# Fitting a minibinder to molybdenum cofactor guanylyltransferase

A tryptophan sits in a loop near the C-terminus of our target, a molybdenum cofactor guanylyltransferase from the Alteromonas/Salinimonas group. All three helices of a 65-residue minibinder touch it.

Target sequence: MLHGVVLAGGQSRRMGQDKAMMQYKGNTLIQCASKILRSAGCQEILVSRNEDGYVGDKIPHVGPLGGVHGVLTFLGENKKSANAELLVLPVDMPLMLPTFLSAMVNYGRAQKRACYVRSRFMPFYMPIEKNTIPTLEDYLIEKNKRRVVGFLKSINALTFENLYDDNTKNSQWLNVNSPSDWPKEYGSI

Starting binder: MTEREKLEKMLPLLKEILADMIRKGYSISRIYIVKAMIAETEKILRTGEGDGEQIINFYRFLFQN

The predicted pose of the binder on its target:
């Protein structure tokens, strides 16, 4: 079962506001991310946030991986970890394309490995295995590390395409220029 | 052209693009993107469910600039 994870914790509070509750086209950013994850093929949506009604962190003050760990622990406690997978999306990407995410999930499934968007480290896809929680806990507690990319590399994650421009604009999904190395000879629509 | 007509035109083009990309040895991740666009386009045409404008804009971004 593919579980969609909305990361709506501390990083969503940039600029002194609770970005997770901000509106985009009549929906909160949590609602936008949830809709994107459902459209990408997630059968259940879990929202990681340290408030009542959401999935809270079990290990405090460890950044976004604390949210991922909280969701993994929640699924394990509810006996939902067997043959389970995560698709993790930060709340601040309301323009994320569901078709891009489903492509990334299918790529990771075919390779039987986690994968993440190159240079962004988020969103990412991860299968849940018996050693997933112990590996993440070792990373966070024993090794005292916090960076998402470090964890993903430790589980041999693959990279996936990065199609958005982060040099000149906020979290825009598609860049201003078409990416190079894609076929251009086919008909217009 | 209506959205449905655009999708009907786009689907065979995506299939030609996919075949060409496989033959030319494009990266597997790019091949998976085109496969996902085909699957979503087919779903929208079959069921009417989905975001056709998003797929059309994605095609234009990747293949028409």
């Amino acid at each position: 079962m593919l579980h969609g994870v909305v990361l709506a914790g501390g990083q969503s509070r940039r600029m002194g506001q609770d970005k997770a509750m901000m509106q985009y086209k009549g929906n909160t950013l949590i609602q936008c991310a949830s809709k994107i994850l459902r459209s990408a093929g997630c059968q259940e949506i879990l929202v990681s946030r340290n408030e009542d009604g959401y999935v809270g962190d079990k290990i405090p003050h460890v950044g976004p991986l604390g949210g991922v760990h909280g969701v993994l622990t929640f699924l394990g406690e509810n006996k939902k970890s067997a043959n389970a997978e995560l698709l993790v999306l930060p709340v601040d990407m309301p323009l994320m394309l569901p078709t891009f995410l489903s492509a990334m999930v299918n790529y990771g499934r075919a390779q039987k490995r986690a994968c993440y968007v190159r240079s962004r480290f988020m969103p990412f896809y991860m299968p849940i295995e018996k050693n997933t929680i112990p590996t993440l806990e070792d990373y966070l507690i024993e090794k005292n590390k916090r960076r998402v990319v470090g964890f993903l590399k430790s589980i041999n994650a693959l990279t996936f395409e990065n199609l958005y421009d982060d040099n000149t604009k906020n979290s825009q999904w598609l860049n201003v220029n078409s990416p190079s190395d894609w076929p251009k000879e086919y008909g217009s629509i | 052209m209506t959205e449905r007509e655009k999708l009907e035109k786009m689907l065979p083009l995506l299939k030609e693009i996919l075949a060409d990309m496989i033959r030319k040895g494009y990266s597997i991740s790019r091949i998976y993107i085109v496969k996902a666009m085909i699957a979503e386009t087919e779903k929208i045409l079959r069921t009417g469910e989905g975001d056709g404008e998003q797929i059309i804009n994605f095609y234009r971004f990747l293949f028409q600039n």

The structures and outcomes here are a model's predictions, plausible but never measured. Each step mutates the template, meaning the best design so far. Residues numbered up to 65 in this text are the binder's, and higher numbers are the target's.

## Helix 2 and its neighbours

Problem 1: How does predicted binding shift, if at all, with R30P, Y32R and F61M together?

Solution: It shifts sharply downward, and the model cannot place the binder reliably. In the template, R30 on helix 2 forms a salt bridge with target E161, Y32 lies against a target helix, and F61 on helix 3 touches the loop around L174. Proline may disrupt helix 2, but this step cannot assign blame.

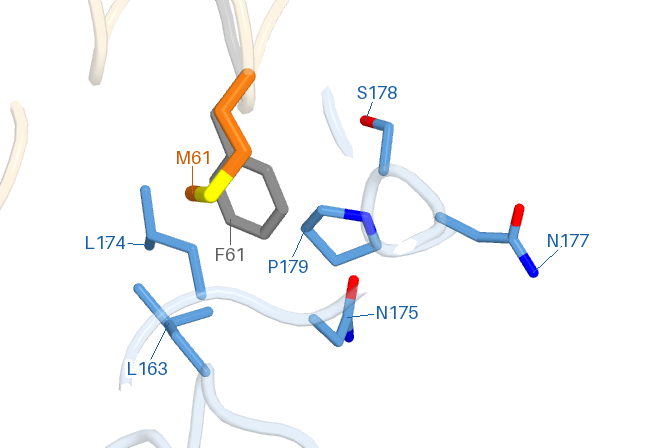
F61M laid onto the earlier pose near target L174, N175 and P179, with the old side chain gray, the new one orange and target residues blue. Only one of the repeated predictions is pictured each time, with dashes for its possible hydrogen bonds; the text counts only contacts that most of the models share.

Problem 2: Is R30E expected to enhance affinity or reduce it?

Solution: It is expected to reduce it greatly. Besides pairing with E161, R30 rests against the target's tryptophan, W182, and hydrogen-bonds to the D181 backbone. The variant has no dependable pose, plausibly because it puts a negative charge beside two acidic residues.

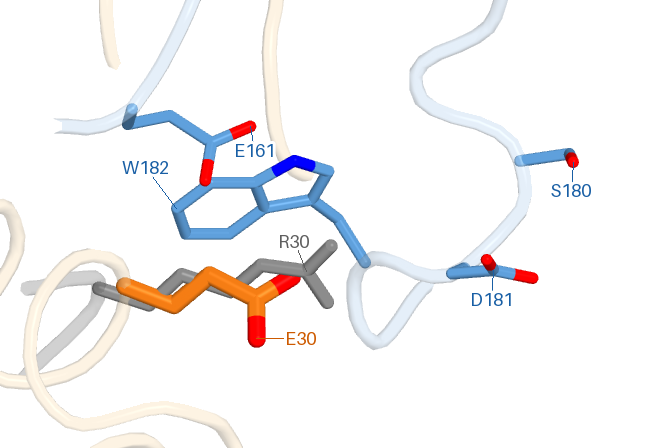
R30E with target E161, D181 and W182.

Problem 3: For predicted binding, is Y32Q an upgrade or a downgrade?

Solution: A large downgrade. Y32 covers N106, Y107 and A110 on the target helix, and with glutamine the binder's placement becomes uncertain. A flexible, polar side chain probably cannot replace that broad aromatic surface.

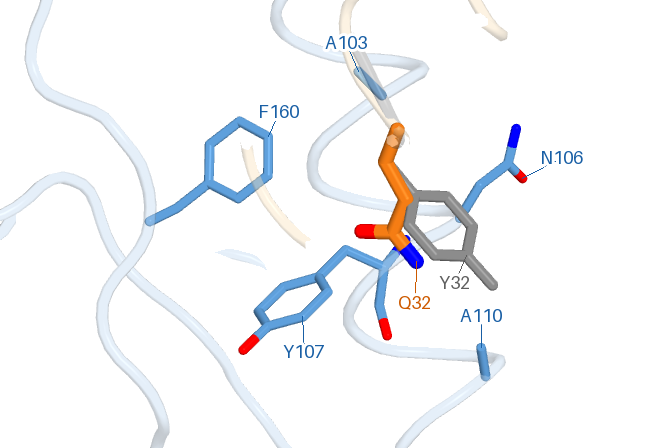
Y32Q laid onto the earlier pose, beside target N106, Y107 and A110.

Problem 4: Is the combination of Y26W, R30Y and Q64N harmful or helpful?

Solution: Very harmful, the model suggests. In the template, Y26 in the loop before helix 2 touches target P183, R30 pairs with E161, and Q64 on helix 3 meets S188 and I189. No trustworthy structure emerges to show which contacts fail.

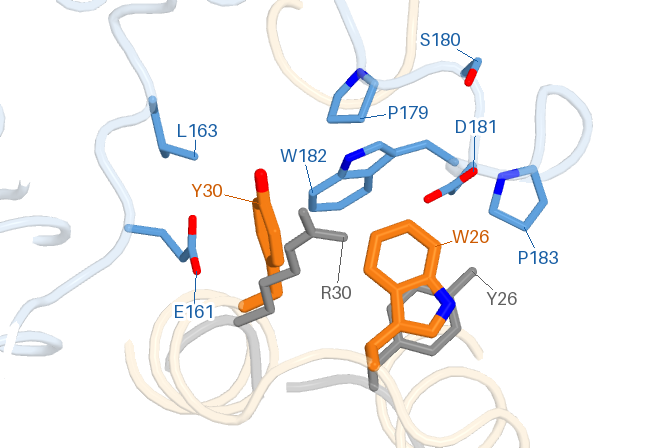
R30Y and Y26W near target E161, W182 and P183.

Problem 5: Does R30Y alone make a stronger binder than the template, or a weaker one?

Solution: A much weaker one, by prediction. Tyrosine still leans on target E161 and W182, but the salt bridge and the D181 hydrogen bond vanish, and some contacts elsewhere shift. Together with R30E, this suggests that bulk is not enough and that this acidic patch favors a positive charge.

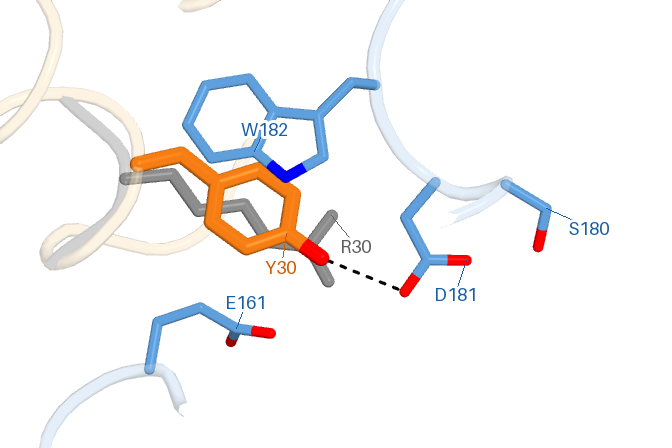
R30Y with target E161, D181 and W182.

## The tip of helix 3 and the turn into helix 2

Problem 6: Is the computed effect of F61M alone on affinity positive, negative or null?

Solution: Positive, and this variant becomes the template. F61 touches target L174, N175, S178 and P179, whereas methionine settles against L163. A flexible hydrophobic chain may fit more comfortably, but the contacts do not explain the gain: hydrogen bonds to S178, D181 and T99 are lost.

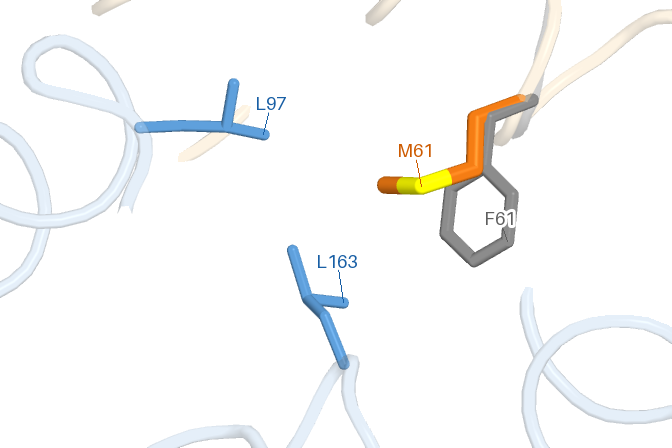
F61M near target L97 and L163, with the old binder laid onto the new pose.

Problem 7: Which way, if any, does S29V shift modelled binding?

Solution: Downward. Early in helix 2, S29 sits against target F160 and E161 and hydrogen-bonds to the latter. Valine keeps the packing and also reaches Y107, but has no hydroxyl. The hydrogen bond seems worth more than the added hydrophobic contact.

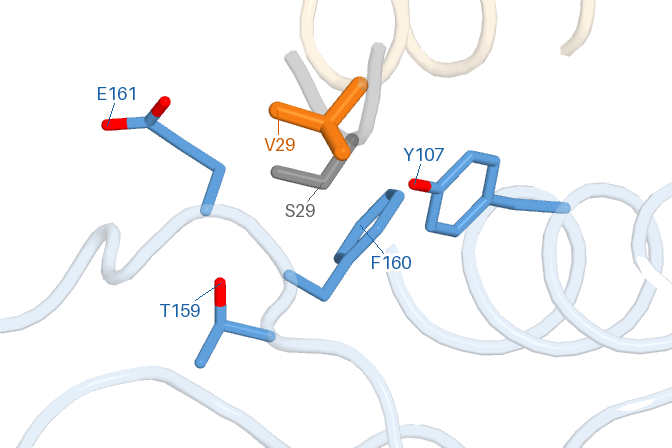
S29V with target Y107, F160 and E161.

Problem 8: Should we expect Y26R to raise affinity or lower it?

Solution: Neither is expected, so the template stays. Y26 now lies against target L174 and W182, while arginine only grazes D181. Elsewhere, binder R60 gains contact with I189 and L62 gains a backbone hydrogen bond to K184, which may offset the loss.

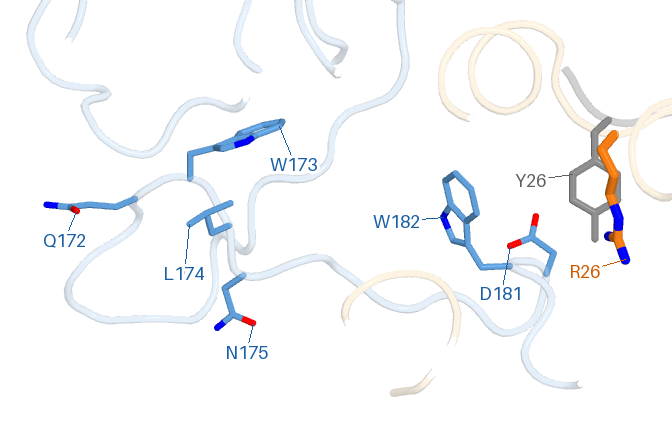
Y26R with target L174, D181 and W182.

## The target's tail and helical face

Problem 9: Taken together, are K9Q, P12V and E16K an upgrade or a downgrade?

Solution: A predicted upgrade, and all three helix 1 mutations join the template. Position 9 still touches target I189 and hydrogen-bonds to S188, now through that residue's backbone. Position 16 stays on Y186, and binder R30 regains its bond to D181. Position 12 makes no lasting target contact, though replacing proline could steady the helix. None of the three can take the credit from this step alone.

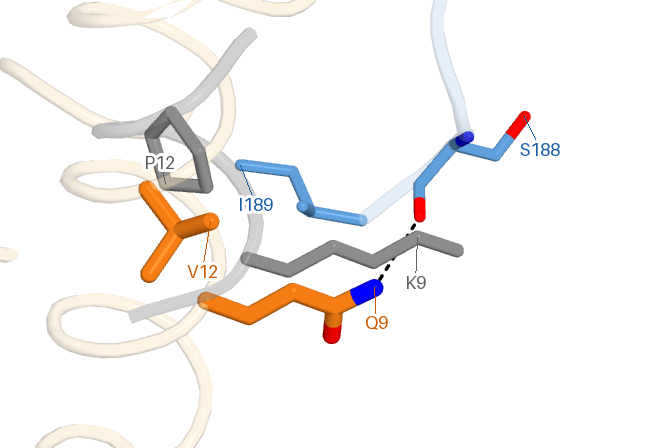
K9Q and P12V with target S188 and I189.

Problem 10: Does I55L help or harm?

Solution: It harms predicted binding. Both side chains reach from helix 3 to target T99. Elsewhere, binder K24 gains a salt bridge to E185 while R60 loses its packing against I189. Side-chain shape may matter, but the contacts give no clear reason.

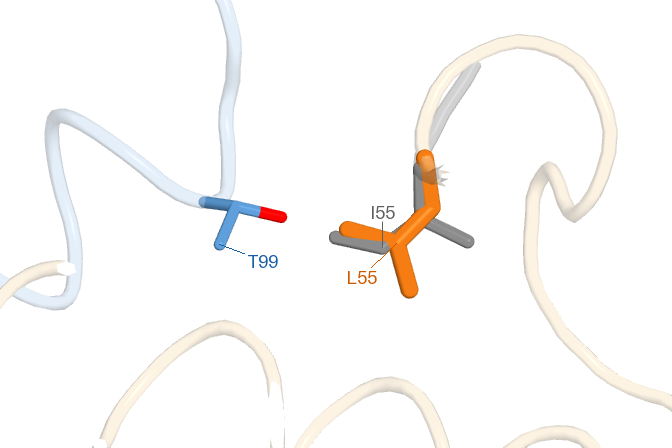
I55L beside target T99.

Problem 11: Is the Q64M variant a stronger or a weaker binder than the template?

Solution: Neither; it is predicted to bind about equally and is not kept. Methionine stays against target S188 but gives up the hydrogen bond to the I189 backbone, so that bond appears dispensable.

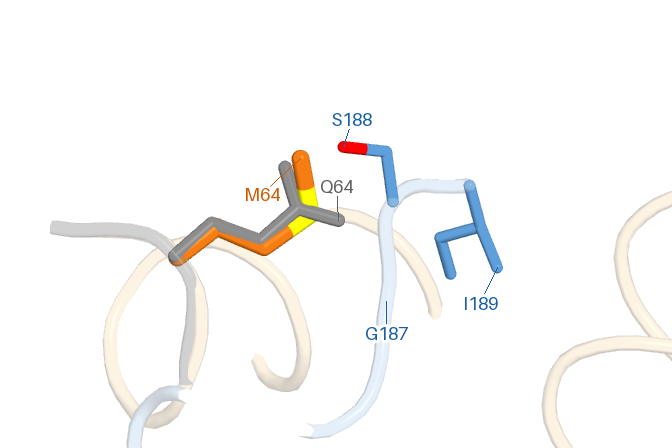
Q64M with target G187, S188 and I189.

Problem 12: Does I28L have a positive, negative or null effect on predicted affinity?

Solution: Positive, and L28 enters the template. Both side chains meet target Y107 from the start of helix 2, and the variant adds the salt bridge from binder K24 to E185. Leucine may seat the helix better. The bridge is no guarantee, since it also appears with I55L.

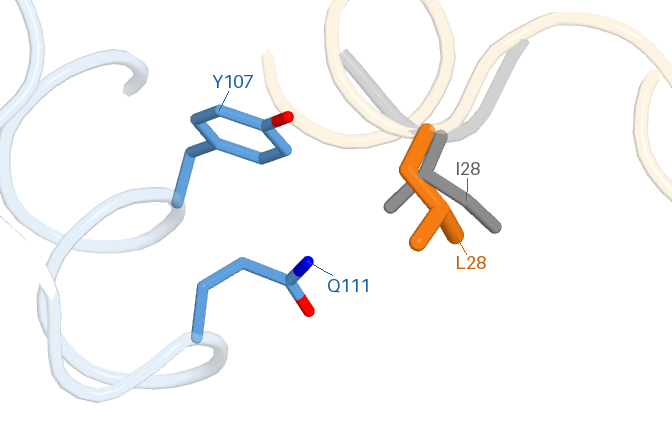
I28L with target Y107 and Q111.

## Hydrophobic contacts on helices 3 and 1

Problem 13: How, if at all, does computed binding move with Y59L, M61F and L62I?

Solution: Steeply downward, with no reliable pose. In the template, Y59 hydrogen-bonds to the target's G187 backbone and touches I189, M61 now meets L174, and L62 rests on W182. Leucine lacks tyrosine's hydroxyl, M61F undoes an earlier gain, and isoleucine branches closer to the backbone. Any of these could contribute.

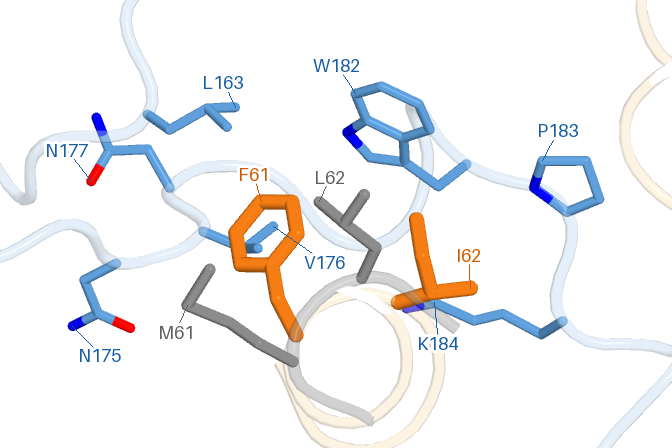
M61F and L62I laid onto the earlier pose, near target L163, W182 and K184.

Problem 14: Is F58Y likely to be affinity-enhancing or affinity-reducing?

Solution: It is expected to be reducing. F58 on helix 3 nestles among target L97, T99 and L163. Tyrosine loses L163, and binder I55 and S27 lose their links to T99 and E161, respectively. A hydroxyl probably suits this largely nonpolar patch poorly.

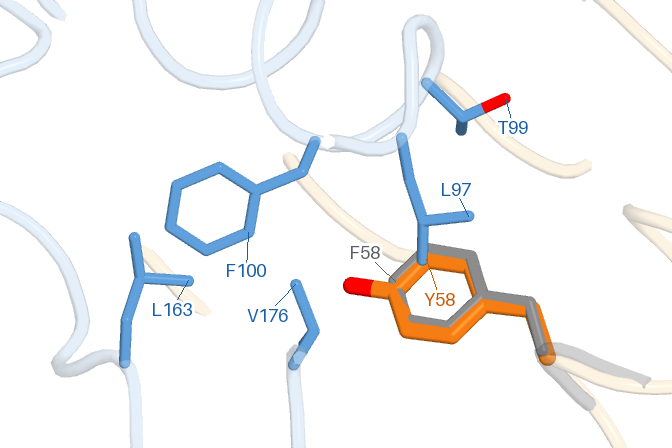
F58Y with target L97, T99 and L163.

Problem 15: Does F63V upgrade or downgrade modelled binding?

Solution: It downgrades it. Near the end of helix 3, F63 presses against target W182 and P183, while valine merely brushes P183 and K184. Polar links from binder K24, S27 and L62 also disappear. Valine seems too short to fill the ring's place.

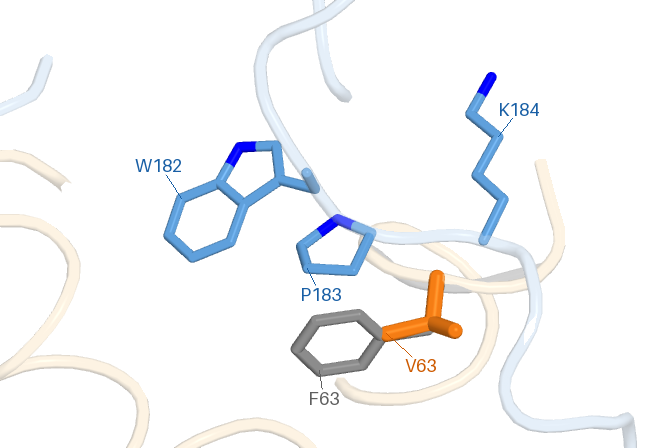
F63V with target W182, P183 and K184.

Problem 16: Is the reversal K16E helpful or harmful?

Solution: Neither, according to the model, so K16 stays. Either side chain lies along target Y186, and charge seems to matter little. This hints that the gain in step 9 comes from K9Q, P12V or both.

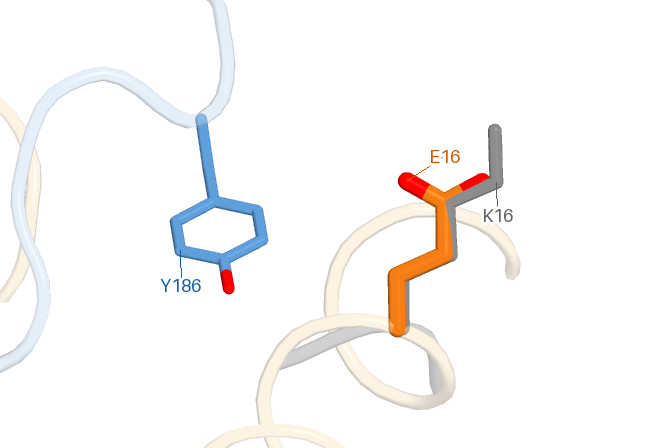
K16E beside target Y186.

Problem 17: Which better describes the I17Y variant, stronger than the template or weaker?

Solution: Neither; predicted binding is about the same, and I17 stays. From helix 1, isoleucine touches target Y186. Tyrosine also reaches P183 and K184 and hydrogen-bonds to the Y186 and G187 backbones, while binder S27 loses its bond to E161. The cost of stripping water from polar groups may cancel the new contacts.

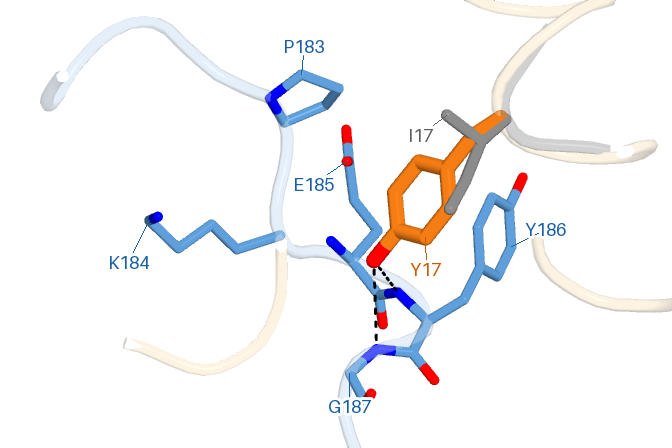
I17Y with target P183, K184, Y186 and G187.

Problem 18: Is the predicted effect of F58M on affinity positive, negative or null?

Solution: Negative. Methionine keeps target L97 and T99 but, like tyrosine, loses L163. Being hydrophobic is apparently not enough, and phenylalanine's shape may be what spans the patch.

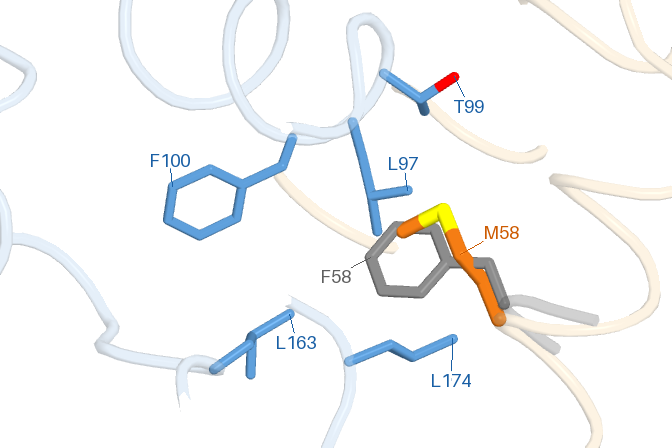
F58M with target L97, T99 and L163.

## What the interface wants

The best design is the template from step 12, carrying K9Q, P12V, E16K, I28L and F61M. Its interface is modelled with confidence, and it is predicted to bind far better than the start.

Final binder: MTEREKLEQMLVLLKKILADMIRKGYSLSRIYIVKAMIAETEKILRTGEGDGEQIINFYRMLFQN

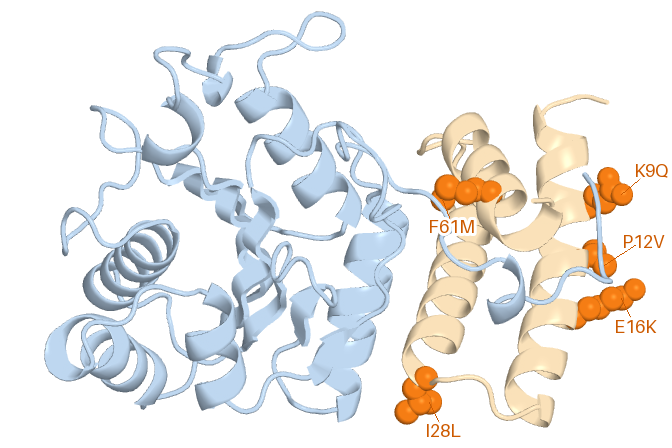
The final complex, with the target pale blue, the binder pale orange and side chains that differ from the start as orange spheres.

The predictions favor polar partners for target E161: arginine at binder position 30 for a salt bridge, and serine at 29 for a hydrogen bond. They also favor aromatic rings, with Y32 on the target helix around Y107, F58 across L97, T99 and L163, and F63 against W182 and P183.

Hydrophobic shape appears to count too. Leucine beats isoleucine at 28, the reverse holds at 55, and methionine beats phenylalanine at 61. Q9 and V12 are best kept together, since their effects are never separated. Positions 16, 17, 26 and 64 tolerate the single mutations tried.

The predictions argue against removing the positive charge at 30, trading the hydroxyl at 29 for hydrophobic bulk, adding a hydroxyl at 58, or giving up the rings at 32, 58 and 63.